User: A tryptophan near the target's C-terminus stands out in this site, on a strand alongside a helix. The target is an ADP-ribosyl cyclase/cyclic ADP-ribose hydrolase from Myrtoideae, possibly just one domain.

Target: MANSQYQVFLNFRGPDTHYAFTDHLYHGLKDVGVRVFRDDKELPEGEKFGGNLLSAIDNSMIYIPIFSQTYASSIWCLRELAHIVENVSRSNGRKSILPIFFNVEPEDVKLRTSLYKDALLERENKFSGEVEKWREALAEVGKILGWNVKRDQ

Starting nanobody, numbered sequentially: QVQLQESGGGLVQAGGSLRLSCAASGTNYIFLFMGWYRQAPGKEREFVATIFWNGITDYADSVKGRFTISRDNAKNTVYLQMNSLKPEDTAVYYCAVLFFSRDTYYMAKPYWGQGTQVTVSS

Here is the predicted structure of the unmutated complex.
Amino acid sequence: MANSQYQVFLNFRGPDTHYAFTDHLYHGLKDVGVRVFRDDKELPEGEKFGGNLLSAIDNSMIYIPIFSQTYASSIWCLRELAHIVENVSRSNGRKSILPIFFNVEPEDVKLRTSLYKDALLERENKFSGEVEKWREALAEVGKILGWNVKRDQ
Amino acid sequence: QVQLQESGGGLVQAGGSLRLSCAASGTNYIFLFMGWYRQAPGKEREFVATIFWNGITDYADSVKGRFTISRDNAKNTVYLQMNSLKPEDTAVYYCAVLFFSRDTYYMAKPYWGQGTQVTVSS
């Protein structure tokens, strides 16, 4: 990977995971010397997807989407995921997706239950051109062998 | 608690091979990340190879094609097969792991081994 700025890119919904799981994962990765990107700011829905965020995705090797209860309600998580899937598909095996299912099941991500499916339906009128790409990305990533994490209490 | 036991280091002639092992003790946990790093005298610790729980690997350019990382999930053990060794591979090799401990729920606890010496003579 020429110009690889990061080894790992974390894709997550801050409100679901920020102070517990994602924070521990981020610092755990940093403590073992992994160059990891974490953008924990939510942008307004009208804000343009691009710039430094696209560059960070393009210049990463391993992508860790952390799927959580309200992940699919974030258009930024979904836009990042779609861009990640494009990066991996063009990488000839040099980039990889390692999904984490945090208090959700792969079936939720694959749109086999209402959890993510209903969230996308709520977005369909406003984001119709993008929603199909988001469905395809979720379905593709939900098939990947990943890590199931359950939070008690 | 997670404990690491590294083994397999030693003295070898250039062109030779060694196999390093790192066995992690700890029940009810899967390695999220396991990696090998090395530090030569007077130098900073450098990345050598890593493997994630689903088998995805990465290697430093200096070892690509010569070293192979692998893991046995049933034994919680990671291996580094080092072939075609060169004097510049001489270093202390450290295993690093990232676990989620059930006792400290949501905590990723990075842990480093104590190191094993690899010396490659010319």

Where do the answers come from?

Reply: Every structure and effect is computed from a model of the interface, and none is measured. Each mutant is built on the current lead and compared with it.

User: Binder Tyr106 in CDR3 touches target Ala20 and His24, while Ala108 grazes the same helix. Tighter or looser binding after Y106N with A108S?

Reply: Neither, in the prediction, so the lead stays. Asn106 hydrogen-bonds to target His24, and Ser108 has no lasting contact. The new bond may offset the lost ring.

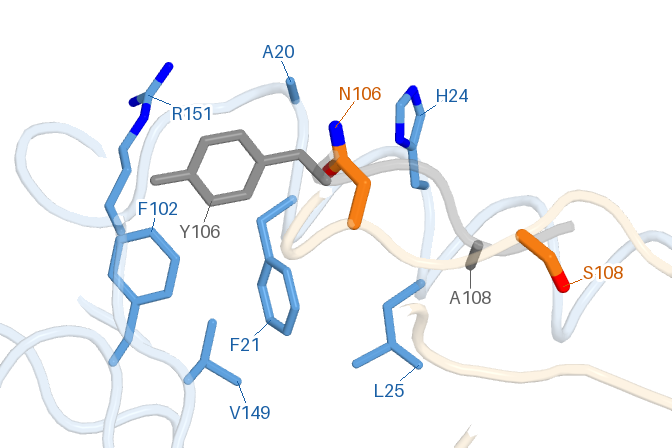
Y106N and A108S near target Ala20, His24 and Leu25, with old side chains gray, new ones orange and target residues blue. Only one of the repeated predictions is pictured each time, with dashes for its possible hydrogen bonds; a bond that most other predictions lack is treated as absent in the text.

User: Binder Leu32 in CDR1 only brushes target Leu25. Does L32N leave the target bound more firmly?

Reply: No, about as firmly in the model, and it is not kept. Asn32 finds no partner, but the leucine seems to contribute little in this pose.

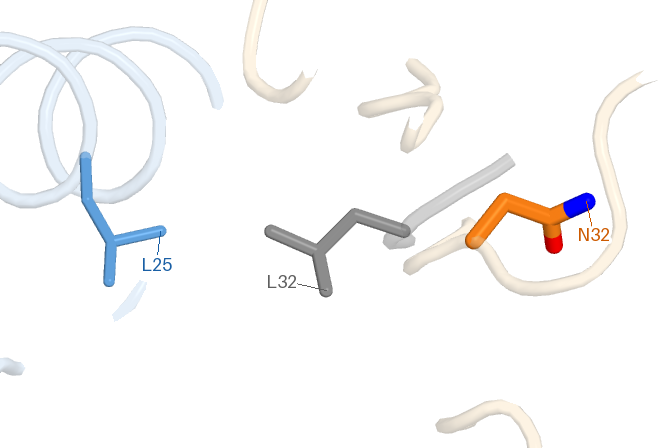
L32N beside target Leu25.

User: Binder Asn54 in CDR2 grazes target Leu98 and Leu145, and Ala96 grazes target Val32. Evaluate N54F with A96G.

Reply: It probably underperforms the lead. The model cannot place it reliably, so no contacts explain the loss. A bulky ring might crowd the target, or glycine might loosen the base of CDR3.

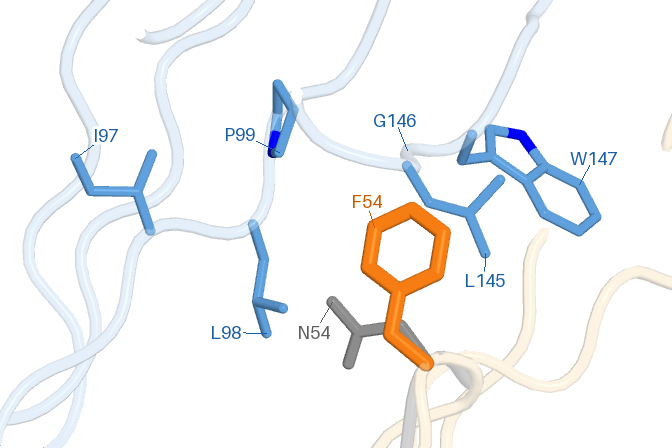
N54F overlaid on the earlier pose, near target Leu98 and Leu145.

User: Binder Trp53 in CDR2 rests against target Leu98 and Trp147. Does binding get worse or better with W53F?

Reply: Better, the model predicts, and this becomes the current lead. Phe53 trades target Trp147 for Ile62 while keeping Leu98, and binder Phe52 gains target Val34. The smaller ring may let CDR2 settle against these hydrophobic side chains.

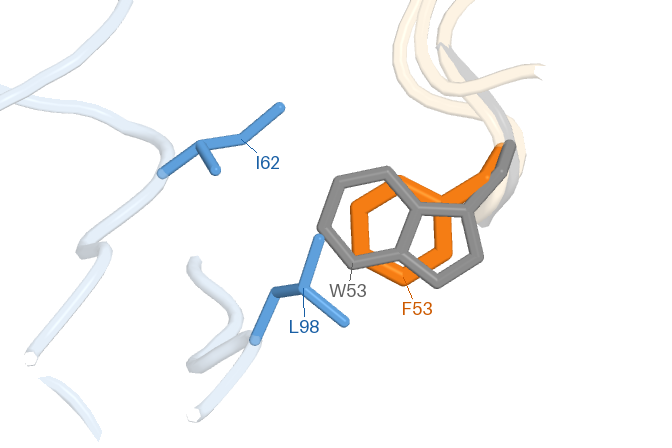
W53F with target Ile62 and Leu98, the old binder overlaid on the new pose.

User: Binder Phe52 contacts target Gln7, Val34 and Ile62, and Ala108 meets target Leu25. Tighter or looser after F52M with A108I?

Reply: Much looser, by prediction, with no dependable pose. Methionine may be a poor replacement for a flat ring, or isoleucine may be too large beside the helix. The pair leaves the cause open.

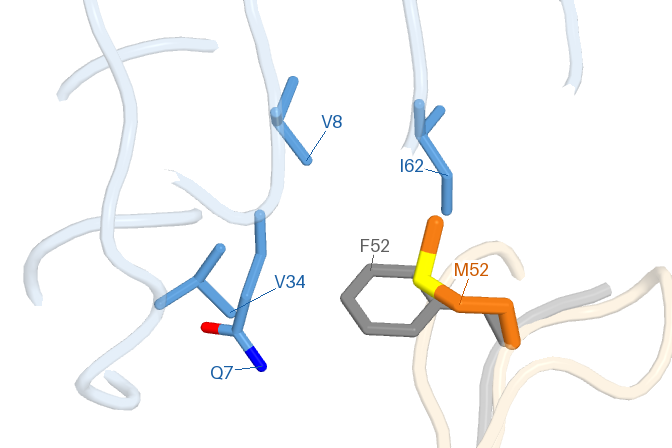
F52M overlaid on the earlier pose, among target Gln7, Val8, Val34 and Ile62.

User: Binder Ile30 in CDR1 touches target Trp147, while Lys109 has no regular partner. Does I30F with K109R hold the target more firmly?

Reply: Yes, more firmly in the model, and both carry forward. Phe30 spans target Leu98 and Trp147, while Arg109 makes no lasting contact. Broader hydrophobic coverage is the likelier reason, though neither substitution is tried alone.

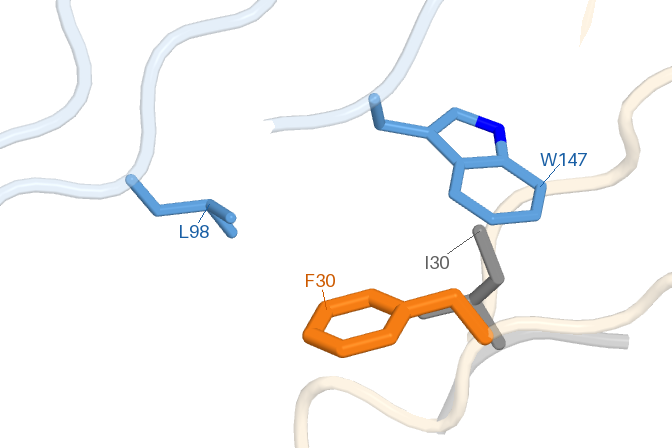
I30F with target Leu98 and Trp147.

User: Binder Ile56 touches target Met61 and Ile62, binder Leu98 meets target Gly28 and Leu29, and Met107 meets target His24. Evaluate I56R, L98V and M107G together.

Reply: This mutant probably outperforms the lead, and replaces it. Arg56 keeps target Met61, Val98 contacts target Val32, and Gly107 only skims the helix. Binder Leu32 now reaches target Leu29 and Ile64. Smaller CDR3 side chains may allow a closer fit, but the credit cannot be divided.

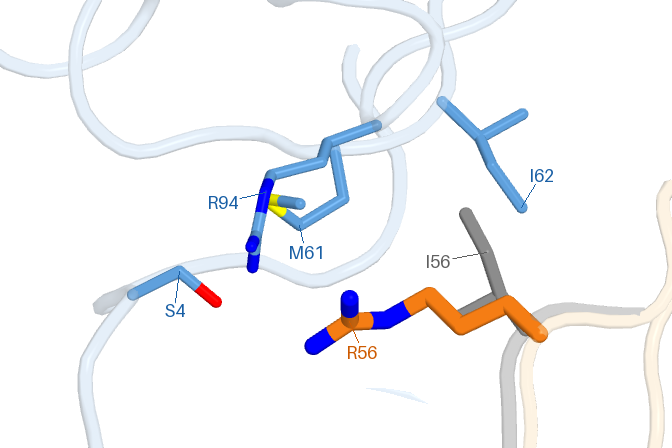
I56R near target Met61, Ile62 and Arg94.

User: Given those contacts with target Leu29 and Ile64, does binding get worse or better with binder L32S?

Reply: Far worse, the model predicts. Ser32 loses touch, the pose shifts, and binder Phe100 leaves target Phe21 and Ile100. Unlike in the starting design, where asparagine is tolerated, the leucine here seems to fill a hydrophobic space that a small polar side chain cannot.

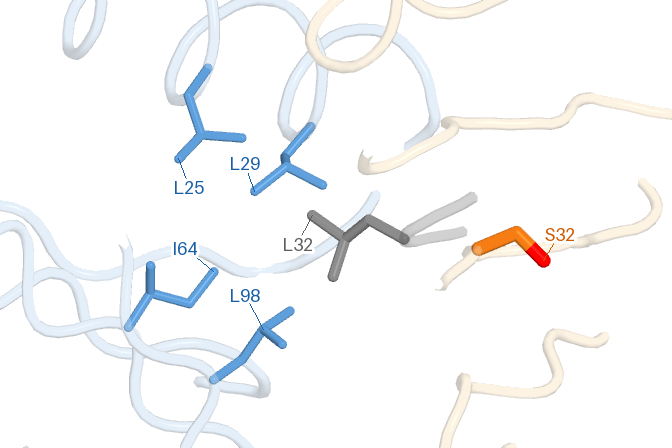
L32S near target Leu25, Leu29, Ile64 and Leu98.

User: Binder Asp103 in CDR3 has no consistent target contact. Tighter or looser after D103E?

Reply: Neither, as modelled, so the lead stands. Glu103 is equally unengaged, and lengthening it presumably changes little.

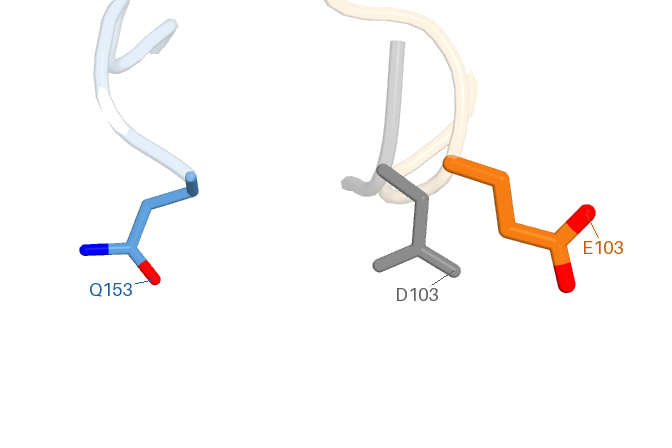
D103E near target Gln153.

User: Binder Asn54 now touches target Ile62 and hydrogen-bonds to Ser96. Binder Phe100 contacts target Phe21, Leu25, Ile100 and Trp147. Is the target bound more firmly with N54D and F100I?

Reply: Yes, by prediction, making this the current lead. Asp54 keeps the bond to target Ser96. Binder Ile100 keeps target Phe21 and Trp147, and it and Ser101 form backbone hydrogen bonds with Trp147. Binder Arg102 also pairs backbones with target Lys150. Isoleucine favors extended chains and may help CDR3 line up with the target strand, although Asp54 could contribute too.

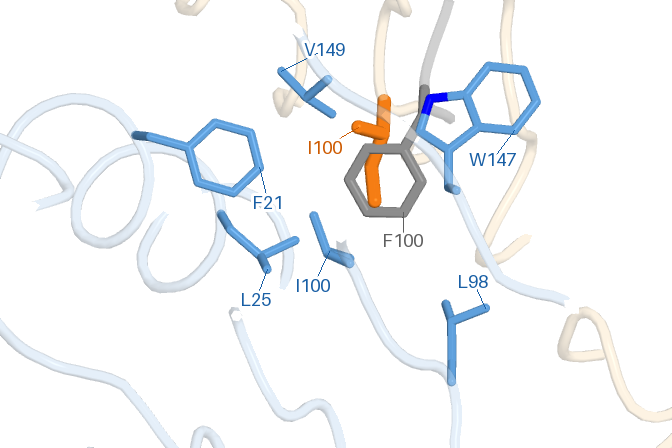
F100I among target Phe21, Leu25, Ile100 and Trp147.

User: Binder Phe52 sits against target Val8, Val34 and Ile62, and binder Ile100 against target Phe21 and Trp147. Evaluate F52L with I100A.

Reply: It probably underperforms the lead by a wide margin. Leu52 retains only target Ile62 and Ala100 only Trp147, and the backbone bonds to Trp147 disappear. Both smaller side chains likely leave hydrophobic surface uncovered.

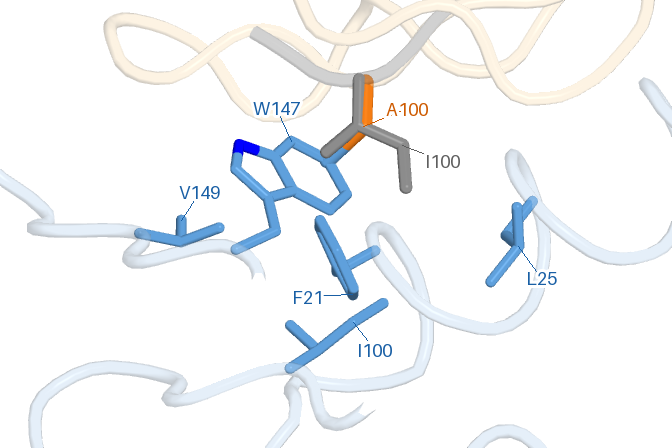
I100A near target Phe21, Leu25 and Trp147.

User: Binder Ser101 bonds to target Trp147, while Arg102 lies against that residue and pairs with target Lys150. Worse or better with S101N and R102H?

Reply: Worse, most likely, going by the model. His102 still touches target Trp147, but Asn101 only grazes it, and the backbone bonds from binder positions 100 to 102 are lost. These side chains may shape the loop for backbone pairing.

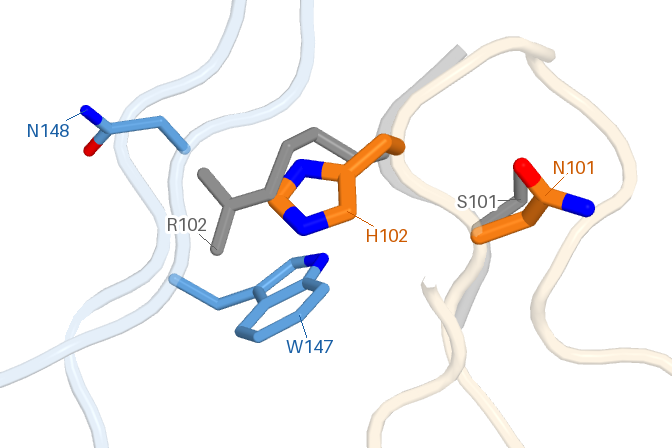
S101N and R102H beside target Trp147 and Asn148.

User: Binder Tyr29 brushes target Trp147, Phe33 covers target Val32 and Val34, and Ala96 skims target Val32. Tighter or looser after Y29F, F33G and A96L?

Reply: Much looser, in the prediction, and no trustworthy pose emerges. Stripping the ring from the valines is a plausible cause, but crowding by binder Leu96 could also matter.

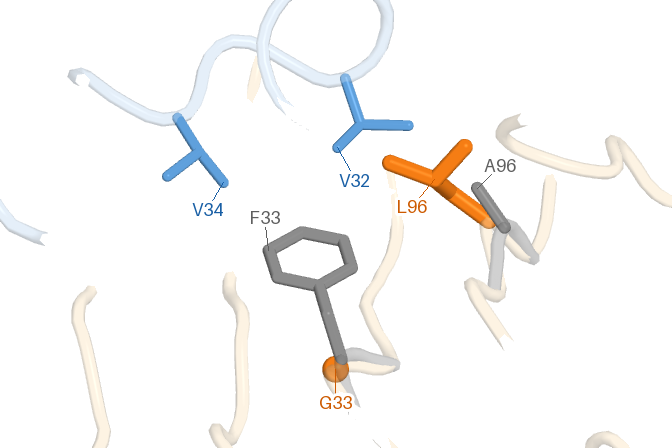
F33G and A96L overlaid on the earlier pose, near target Val32 and Val34.

User: Binder Phe30 bridges target Leu98 and Trp147, and Val98 touches target Leu29 and Val32. Does F30L with V98L bind more firmly?

Reply: No, less firmly in the model. Leu30 keeps the same partners, while binder Leu98 swaps target Val32 for Gly28. Binder Leu32 loses target Leu29 and Ile64, contacts that first appear alongside Val98, so the longer side chain may hold it away. Losing the ring could also cost something.

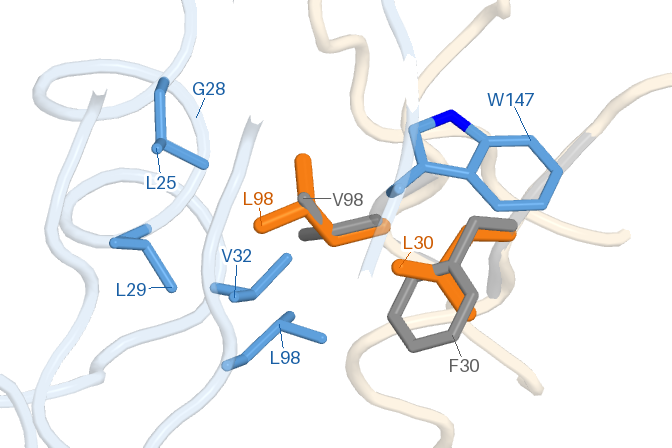
F30L and V98L with target Gly28, Leu29, Val32, Leu98 and Trp147.

User: Binder Asp54 hydrogen-bonds to target Ser96, and Arg109 just brushes target Gly28. Evaluate D54S with R109K.

Reply: It probably underperforms the lead. Ser54 loses the bond, Lys109 has no steady partner, and binder Arg56 lets go of target Ile62 and the Arg94 backbone. Serine may be too short to secure this end of CDR2, though the lysine's share is unknown.

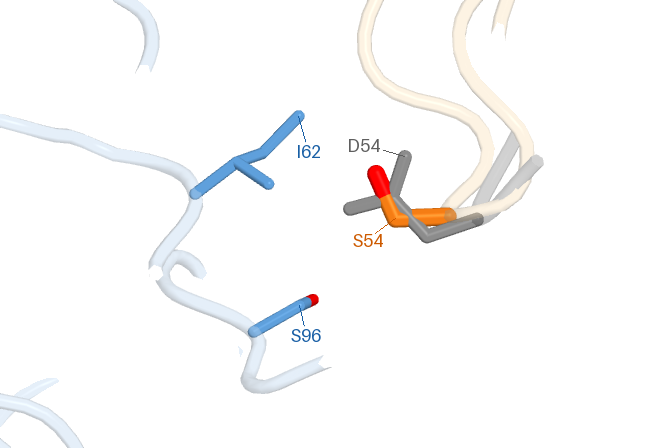
D54S beside target Ile62 and Ser96.

User: Binder Phe53 contacts target Ile62 and Leu98. Does binding get worse or better with F53W?

Reply: Better, the model predicts, and it takes the lead. Trp53 keeps both partners and adds target Ser96, although binder Leu32 loses target Ile64. This reverses an earlier favorable substitution, but the starting tryptophan touches target Trp147 instead of Ile62. With its neighbors changed, the larger ring apparently fits a different spot.

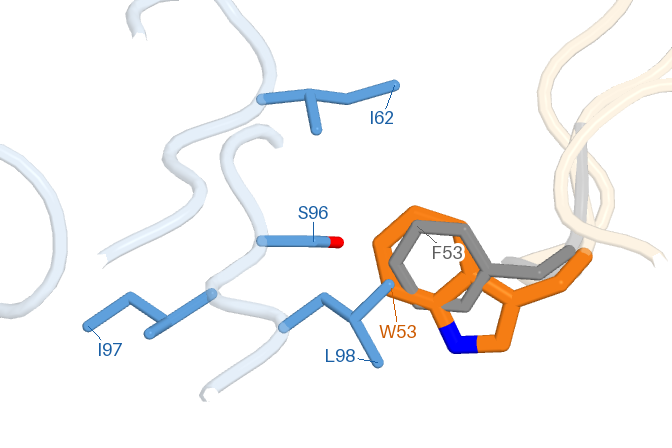
F53W with target Ile62, Ser96 and Leu98.

User: Which design is best overall, and what does this target want?

Reply: That last mutant, predicted to bind far better than the start, with a confidently modelled interface. It carries I30F, N54D, I56R, L98V, F100I, M107G and K109R.

Final sequence: QVQLQESGGGLVQAGGSLRLSCAASGTNYFFLFMGWYRQAPGKEREFVATIFWDGRTDYADSVKGRFTISRDNAKNTVYLQMNSLKPEDTAVYYCAVVFISRDTYYGARPYWGQGTQVTVSS

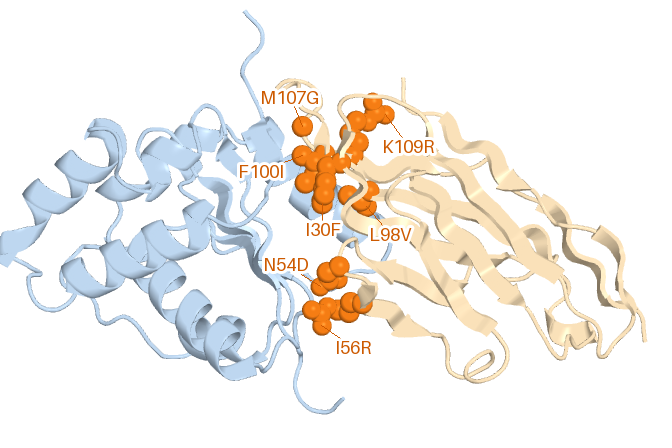
The whole final complex, with the target pale blue, the binder pale orange and side chains that differ from the start as orange spheres.

The predictions favor aromatic cover for the target's hydrophobic surface: binder Phe30 over Leu98 and Trp147, Phe33 over Val32 and Val34, Phe52 against Val8, Val34 and Ile62, and Trp53 across Ile62, Ser96 and Leu98. Binder framework residues Tyr37 and Trp112 also hold target Val32.

In CDR3, they favor compact, branched Val98 and Ile100, followed by Ser101 and Arg102, with the loop's backbone bonding to target Trp147 and Lys150. At the polar edge, they favor binder Asp54 bonding to target Ser96 and Arg56 reaching the target Arg94 backbone.

They argue against shrinking binder positions 33 and 52, reducing 100 to alanine, putting serine at 32 once the leucine is engaged, or disrupting the CDR3 backbone pairing. Most of these warnings come from combined substitutions, and positions 32 and 53 show that a preference can change with its neighbors.